# A nanobody against a lipocalin-like protein from Bacteroidales

The surface this nanobody covers belongs to a lipocalin-like domain-containing protein from Bacteroidales. It consists of β-strands, neighboring loops and a short helical stretch, with hydrophobic side chains interspersed among polar and charged ones.

Target sequence: MKKIPTTGALLLLLWSCGGMSRQAKEIAGDYYNVQLSSELPVLELKKDGTSVVRNIAPDVLVMEVDGTWEIQGDSLIIVNDLNRKRLKGDTAIAGDIAPRIARKISSHDAHSITLSKDNIDYMYIRHHKESEK

Starting nanobody: EVQLVESGGGLVQAGGSLRLSCAASGFTISGYIMTWYRQAPGKEREWVAAISSKGIAKYADSVKGRFTISRDNSKNTVYLQMNSLKPEDTAVYYCNVFPIPDNIDTPNYWGQGTQVTVSS

This is the structural model for those sequences.
């Protein structure tokens, strides 16, 4: 039994059949760093398990990359698809894209998520389209 | 904690030169895009220059040919050499740091800046 379905196929079945956890459903959303942009989220965590990560240098460069996300324990895990990146602006200054991002979730609510890296907390503001009204 | 401290500003006559410095502490600049912005009284902050981790520099059209951004990773410092200064260059100058693609939570700090005043 050496040729069982790939890990990718198994992951798709788990998401199709089991759905995402209650915590992941609560966290799914668009997250902003308003010092970088009020119009583009730095992090899109979609309910279908896909993600978009943006690196924004205001007036200079926007780099975005598609991927997938999940919650493992108390951590947000994002796996970027390096073949699905887009660049807008001064592309010669673009840096490398990490294939995987892991962050501890310090807290979250309907308005924000706080992610921890190296014992420093970073808060990202959450927008819902209906909250505009 | 992360700090960016700008220095080297001052009063200078038109046609003169200044060299601004941005000393970073609490992180190592070597992997980041470093930038200069400026803000004149009553105006919105505008971008001036950026330098990639690989040393590729870009400039706003208003300063091309007159300003040079550089970095010295061994001193954790970014520079802005400003030549042929004009009264229109009068502003508070700020440096900043931008996330590399693998770091969505790089801090975006705006310090006190350094005042540049160019007299006619």
């Amino acid at each position: 039994m050496k040729k069982i379905p790939t890990t990718g196929a198994l992951l798709l079945l788990l998401w199709s059949c089991g759905g995402m956890s209650r915590q992941a459903k609560e966290i799914a959303g668009d997250y902003y760093n308003v010092q970088l942009s009020s119009e583009l989220p730095v992090l899109e965590l979609k309910k279908d398990g896909t993600s978009v990560v943006r690196n924004i240098a205001p007036d200079v460069l926007v780099m975005e990359v598609d991927g997938t996300w999940e919650i493992q324990g108390d951590s947000l895990i994002i796996v970027n698809d390096l073949n699905r990146k887009r660049l807008k602006g001064d592309t010669a200054i673009a840096g490398d894209i990490a294939p995987r991002i892991a962050r501890k979730i310090s807290s979250h609510d309907a308005h924000s998520i706080t992610l921890s890296k190296d014992n420093i907390d970073y808060m990202y503001i959450r927008h819902h389209k209906e909250s505009e009204k | 904690e992360v700090q960016l401290v700008e220095s080297g500003g001052g009063l200078v006559q038109a046609g003169g030169s200044l060299r601004l410095s941005c000393a970073a502490s609490g992180f190592t600049i070597s992997g980041y895009i470093m930038t200069w912005y400026r803000q004149a009284p009553g105006k919105e902050r505008e971008w001036v220059a950026a330098i990639s981790s690989k040393g590729i520099a870009k400039y706003a059209d208003s300063v091309k040919g007159r300003f040079t951004i550089s970095r010295d990773n061994s001193k954790n410092t970014v520079y802005l050499q400003m030549n042929s200064l004009k009264p229109e260059d009068t502003a508070v100058y700020y440096c900043n740091v931008f996330p590399i693609p693998d770091n969505i939570d790089t801090p975006n700090y705006w310090g006190q800046g350094t005042q540049v005043t160019v007299s006619s």

All structures and binding changes here are computed predictions, and none is measured. Residues are numbered sequentially along each chain, without an antibody numbering scheme. Each trial mutates the current lead, the best design so far, beginning with a nanobody that the modelling cannot place reliably on the target.

## The binding loops

What happens when the binder's CDR3 takes Ile104→His and Asp105→Gly? The variant is predicted to bind about as well as the start, which remains the current lead. Losing a hydrophobic side chain and a negative charge leaves the pose uncertain, so there are no dependable contacts to compare.

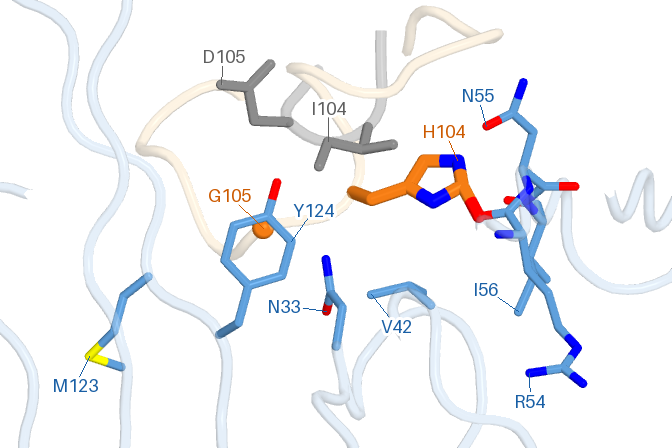
Ile104→His and Asp105→Gly near target Asn33, Asn55 and Tyr124, with old side chains gray, new ones orange and target residues blue. In every panel, a dashed line is a polar contact in that particular model; the text counts only contacts that most of the models share.

How does the binder respond to Lys58→Ile in CDR2 and Pro101→Ile in CDR3? Predicted binding is essentially unchanged, and neither mutation is kept. The added hydrophobic surface still gives no settled pose.

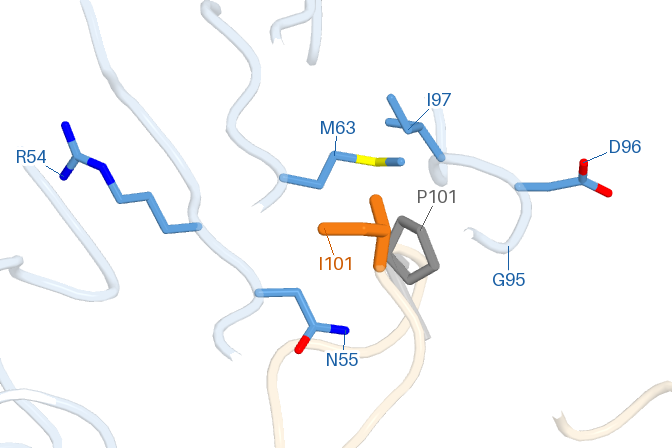
Pro101→Ile near target Arg54, Asn55 and Met63.

What about Ile33→Leu in CDR1, with Pro99→Gly, Pro101→Ile and Asp102→Ser in CDR3? This design is predicted to bind better and becomes the current lead. A pose emerges in which binder Leu33 rests against target Ile93 and the Gly99 backbone hydrogen-bonds to target Asn55. Binder Ile101 only grazes target Arg103 and Lys117, while Ser102 finds no steady partner. Removing the prolines may let the loop fit the surface, though no mutation can be credited alone.

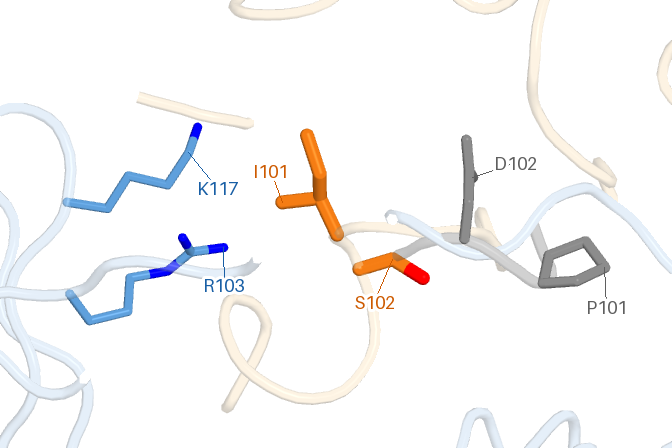
Pro101→Ile and Asp102→Ser near target Arg103 and Lys117, with the old binder laid onto the new pose.

Where do Lys58→Arg in CDR2 and Ile101→Pro in CDR3 take the design? It is predicted to bind better, and both mutations carry forward. Binder Arg58 keeps lysine's packing against target Asp90 and Ile93 and adds a salt bridge to Asp90, as suits a guanidinium group facing a carboxylate. Pro101 trades isoleucine's glancing contacts for packing on target Ala98 and Ile101. Together these gains appear to outweigh the hydrogen bonds lost from binder Asp105 to target Tyr122 and binder Trp110 to target Gln35.

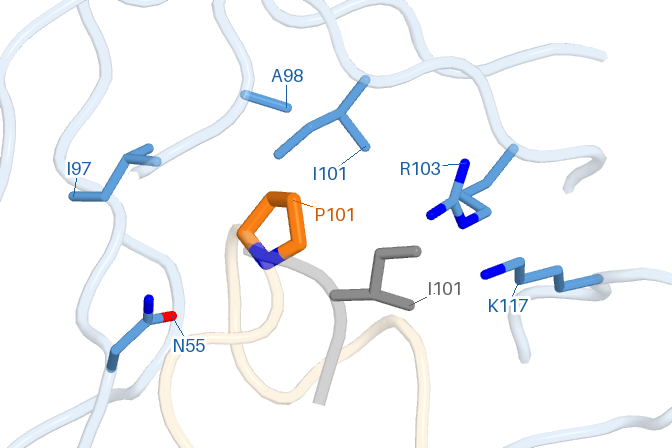
Ile101→Pro near target Ile97, Ala98 and Ile101.

## CDR3 and the adjoining CDR2 contacts

How do Phe98→Arg and Gly99→Ile in CDR3 fare? The variant is predicted to bind far worse and is dropped. Binder Phe98 had lain against target Leu36, Ile56, Ala57 and Pro58, with the Gly99 backbone bonded to target Asn55. Now there is no reliable pose. A charge probably suits this nonpolar patch poorly, and a branched residue may restrict the backbone beside it.

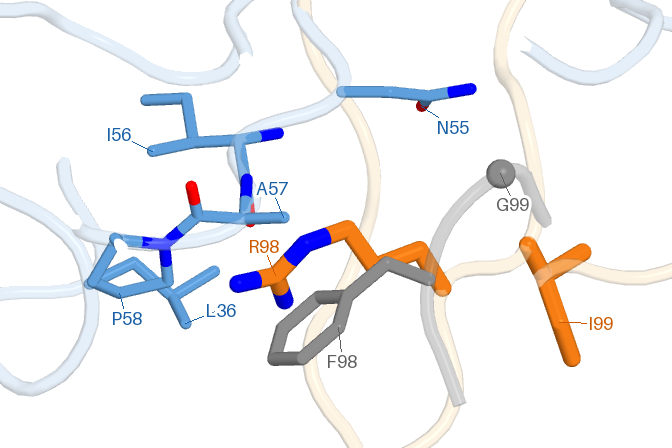
Phe98→Arg and Gly99→Ile near target Leu36, Ile56 and Pro58, with the variant laid onto the earlier design's pose.

What follows from Arg58→Asn in CDR2 and Tyr109→Phe in CDR3? This pair is predicted to bind much worse, so the current lead stands. The pose again becomes uncertain. Short, neutral asparagine cannot reproduce arginine's salt bridge to target Asp90, whereas binder Tyr109 had only brushed target Tyr122. Position 58 is thus the likelier cause, although it is not tested separately.

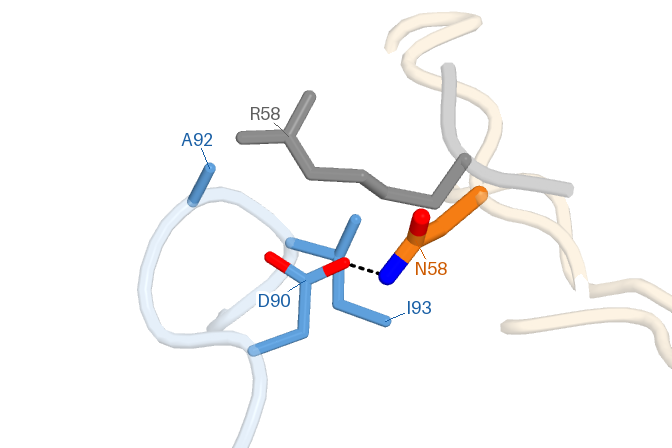
Arg58→Asn near target Asp90, Ala92 and Ile93.

Suppose CDR3 takes Ile100→Gly and Pro101→Ile? The result is predicted to bind far better and becomes the current lead. The pose shifts: position 100 gives up its backbone hydrogen bond to target Asn55 and only skims the surface. Binder Ile101, where proline had met target Ala98 and Ile101, packs on target Leu43, Val53, Ile101 and Arg103, and its backbone bonds to Arg103. Binder Phe98 leaves target Pro58 and gains Asn55 and Leu61, while binder Val2 reaches target Tyr122.

Isoleucine at 101 made no such contacts in earlier trials. A reasonable inference is that the flexible glycine next door lets it reach this largely hydrophobic patch.

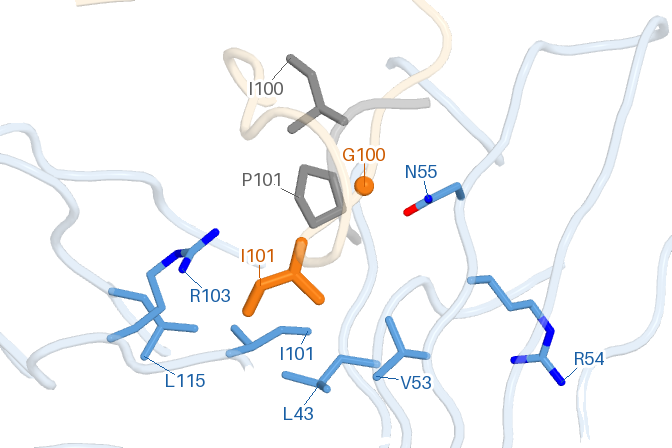
Ile100→Gly and Pro101→Ile near target Leu43, Val53 and Arg103, with the old binder laid onto the new pose.

What is the effect of Ser53→Ile in CDR2 with Pro107→Asn in CDR3? The design is predicted to bind worse and is set aside. Binder position 53 has no steady contact either way. Asn107 replaces proline's backbone bond to target Asn33 with packing on target Leu36 and hydrogen bonds to target Asn55 and Ile56. However, the pose moves, parting binder Val2 from target Tyr122, Gly99 from target Ile56, and Ile101 from target Leu43. New local bonds can come at a cost elsewhere.

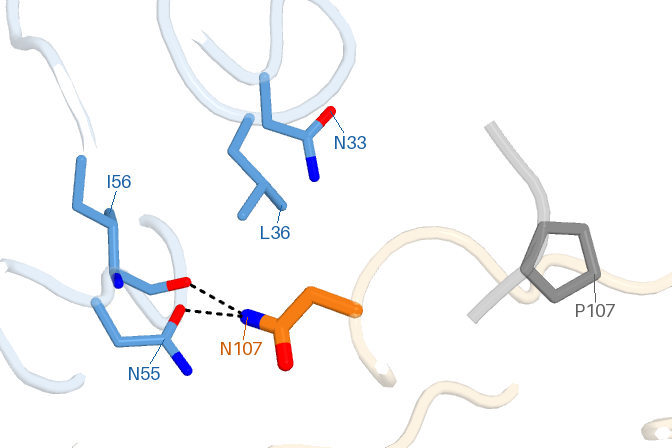
Pro107→Asn near target Asn33, Leu36, Asn55 and Ile56, with the old binder laid onto the new pose.

How do Ala50→Leu and Ile56→Ser in CDR2 combine with Asn96→Trp and Ile101→Tyr in CDR3? They give a variant predicted to bind far worse, and none is kept. Binder Leu50 packs on target Val60 and Ile93, where alanine barely reached Val60, and Trp96 adds target Leu36 to its Gln35 contact. But Ser56 loses target Ile93, and in the shifted pose Tyr101 abandons isoleucine's patch for target Ala98. The ring may be too bulky for that patch, though any of the mutations could contribute.

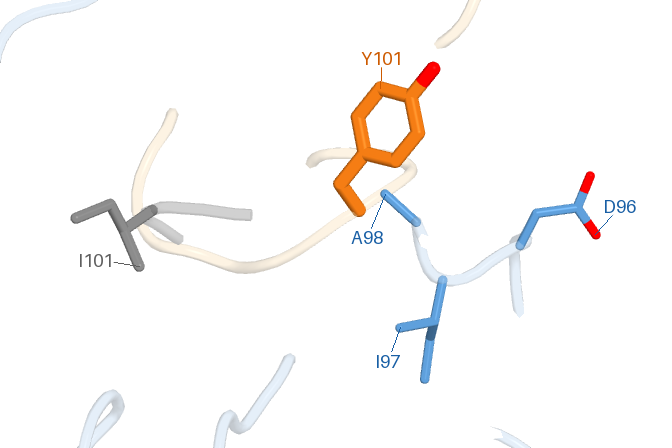
Ile101→Tyr near target Asp96, Ile97 and Ala98, with the old binder laid onto the new pose.

What if CDR3 receives Asn96→Lys, Phe98→Met, Gly100→Tyr and Tyr109→Asn together? This design, too, is predicted to bind far worse and is discarded. Of phenylalanine's broad contact with target Asn55, Ile56, Ala57, Leu61 and Met63, Met98 retains only Ala57. Binder Lys96 loosens its position's contact with target Gln35, Tyr100 lies against target Asp96, and Asn109 preserves the backbone bond to Gln35. Gly99 also loses its bond to target Ile56. Plausibly, methionine covers less than a flat ring does, while tyrosine hinders the turn that glycine allows.

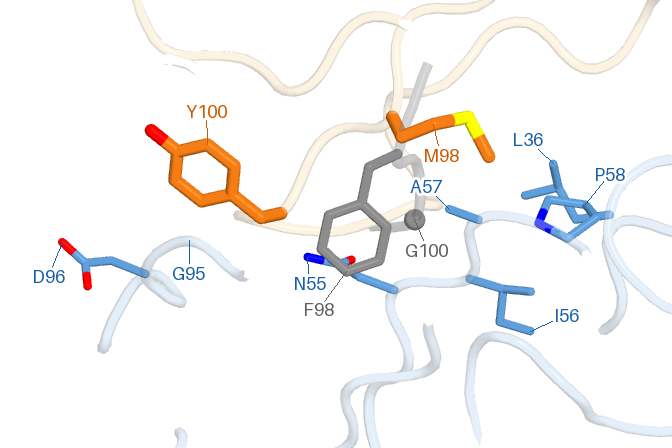
Phe98→Met and Gly100→Tyr near target Asn55, Ile56, Ala57 and Asp96.

## The later stretch of CDR3 and the target's polar groups

What comes of Ser52→Val in CDR2 with Gly100→Leu, Ser102→His and Thr106→Ser in CDR3? The variant is predicted to bind much worse, leaving the current lead in place. Binder Val52 still meets target Ile93, but Leu100 has no steady contact as the pose shifts. His102 exchanges serine's hydrogen bond to target Asn55 for one to the backbone of target Ala98. Ser106 loses threonine's bonds to target Asn33 and Gln35. Since serine keeps the hydroxyl, that loss may reflect the loop's displacement.

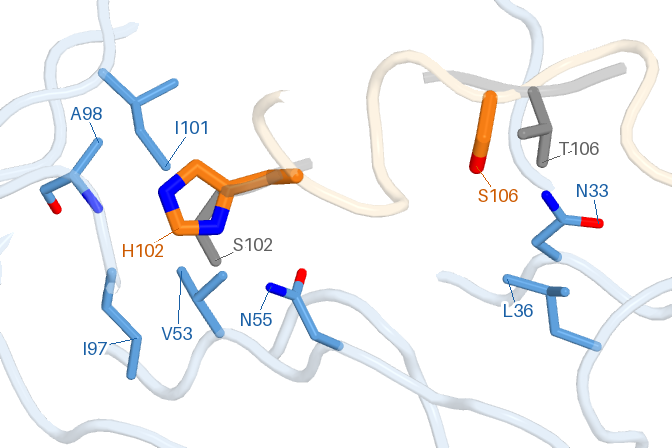
Ser102→His and Thr106→Ser near target Asn33, Asn55 and Ala98.

How does the binder take Leu33→Val in CDR1, Ala50→Val in CDR2, and Asp105→Gln and Pro107→Trp in CDR3? It is predicted to bind far worse, and the mutations are dropped. The shorter Val33 hardly reaches target Ile93, although Val50 gains packing there and on target Val60. Neutral Gln105 forfeits aspartate's salt bridge to target Arg103 and moves against target Leu36, Asn55 and Ile56. Trp107 packs along target Asn33 to Gln35 without proline's backbone bond. The extra packing apparently cannot offset the lost pairings and altered pose.

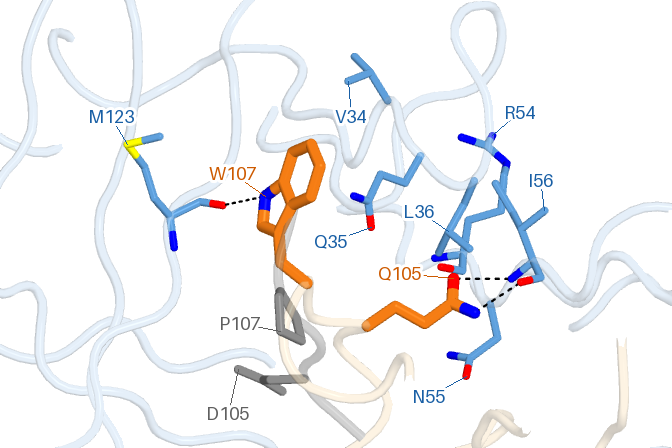
Asp105→Gln and Pro107→Trp near target Val34, Gln35, Leu36 and Ile56.

What results when Ala57→Thr in CDR2 accompanies Pro107→Asn in CDR3? The pair is predicted to bind worse and is not retained. Binder position 57 makes no steady contact before or after. Asn107 again leaves target Asn33 for Leu36 and the Ile56 backbone, and the shift breaks the same Val2, Gly99 and Ile101 contacts as the earlier Asn107 trial.

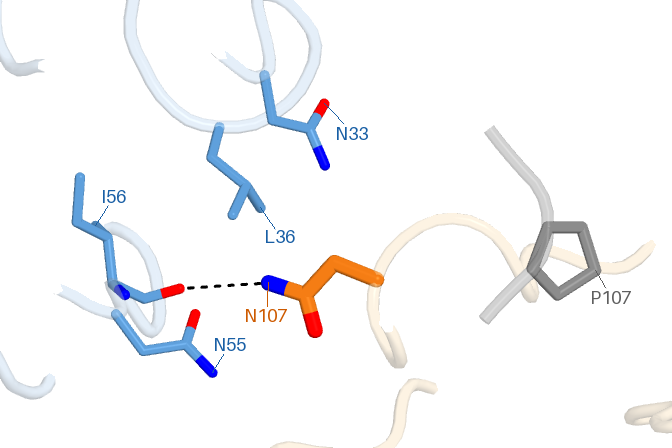
Pro107→Asn near target Asn33, Leu36, Asn55 and Ile56, with the old binder laid onto the new pose.

What do Pro107→Tyr and Asn108→Thr do in CDR3? This variant is predicted to bind far worse, so the current lead stays. Binder Asn108 had packed on target Asn33 and Ile125 and hydrogen-bonded to the backbones of target Val34 and Met123, a role well suited to an amide. In the shifted pose, Thr108 merely rests on target Leu36, and Tyr107 swaps the Asn33 bond for packing on target Tyr122.

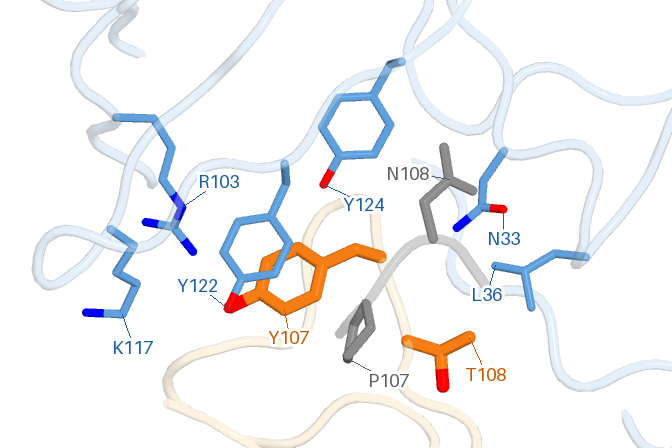
Pro107→Tyr and Asn108→Thr near target Asn33, Leu36 and Tyr122, with the old binder laid onto the new pose.

And Ile29→Val in CDR1 with Pro107→Asn in CDR3? The design is predicted to bind far worse and is set aside. Neither residue at binder position 29 steadily touches the target. Asn107 again moves to target Leu36, Asn55 and Ile56, while Val2 and Gly99 lose their partners and binder Ile101 leaves target Ile101. The contacts do not explain why this drop exceeds those of the other Asn107 trials. Their shared direction suggests that proline's rigidity holds the loop in place, though it is never replaced alone.

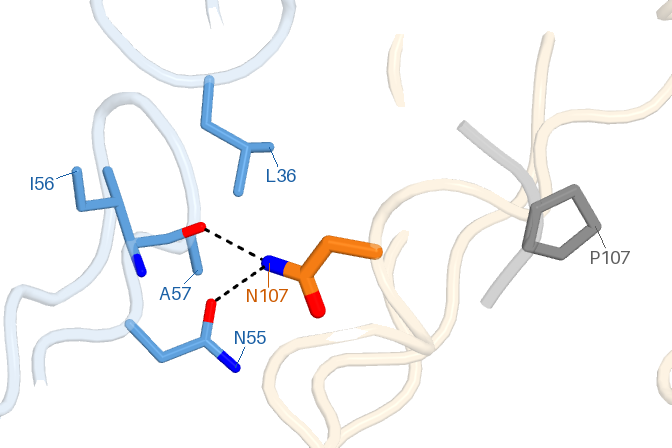
Pro107→Asn near target Leu36, Asn55, Ile56 and Ala57, with the old binder laid onto the new pose.

## What the target wants

The best design comes from the trial pairing Ile100→Gly with Pro101→Ile, and also carries Ile33→Leu, Lys58→Arg, Pro99→Gly and Asp102→Ser. It has a confidently modelled interface and is predicted to bind far better than the start.

Final nanobody: EVQLVESGGGLVQAGGSLRLSCAASGFTISGYLMTWYRQAPGKEREWVAAISSKGIARYADSVKGRFTISRDNSKNTVYLQMNSLKPEDTAVYYCNVFGGISNIDTPNYWGQGTQVTVSS

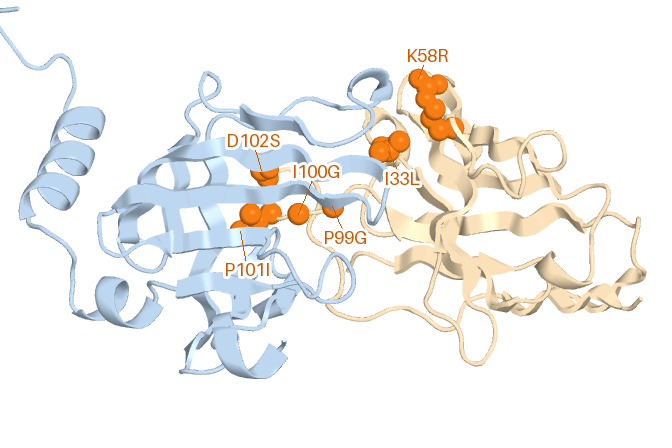
The whole final complex, with the target pale blue, the binder pale orange and side chains that differ from the start as orange spheres.

The predictions favor a CDR3 that is flexible in one stretch and firm in another. Binder Gly99 pairs backbones with target Ile56, and Gly100 appears to give the loop room to turn. On either side, an aromatic ring at 98 covers target Ile56, Ala57, Leu61 and Met63, and a branched aliphatic residue at 101 meets target Leu43, Val53 and Ile101.

Further along, they favor a small hydroxyl at binder 102 for target Asn55, an acid at 105 for target Arg103, threonine at 106 for target Asn33 and Gln35, proline at 107, and an amide at 108 for the target backbone. Outside CDR3, binder Leu33 and Ile56 supply hydrophobic packing on target Ile93, and Arg58 pairs with target Asp90. Framework residues Val2, Tyr37, Trp47 and Trp110 rest on target Tyr122, Pro58, Val60 and Gln35, respectively.

Since every trial combines mutations, these preferences are inferences. The predictions argue against bulk at binder positions 99 and 100, replacing Phe98 or Pro107, neutralizing Arg58 or Asp105, and gaining local contacts at the expense of CDR3's overall fit.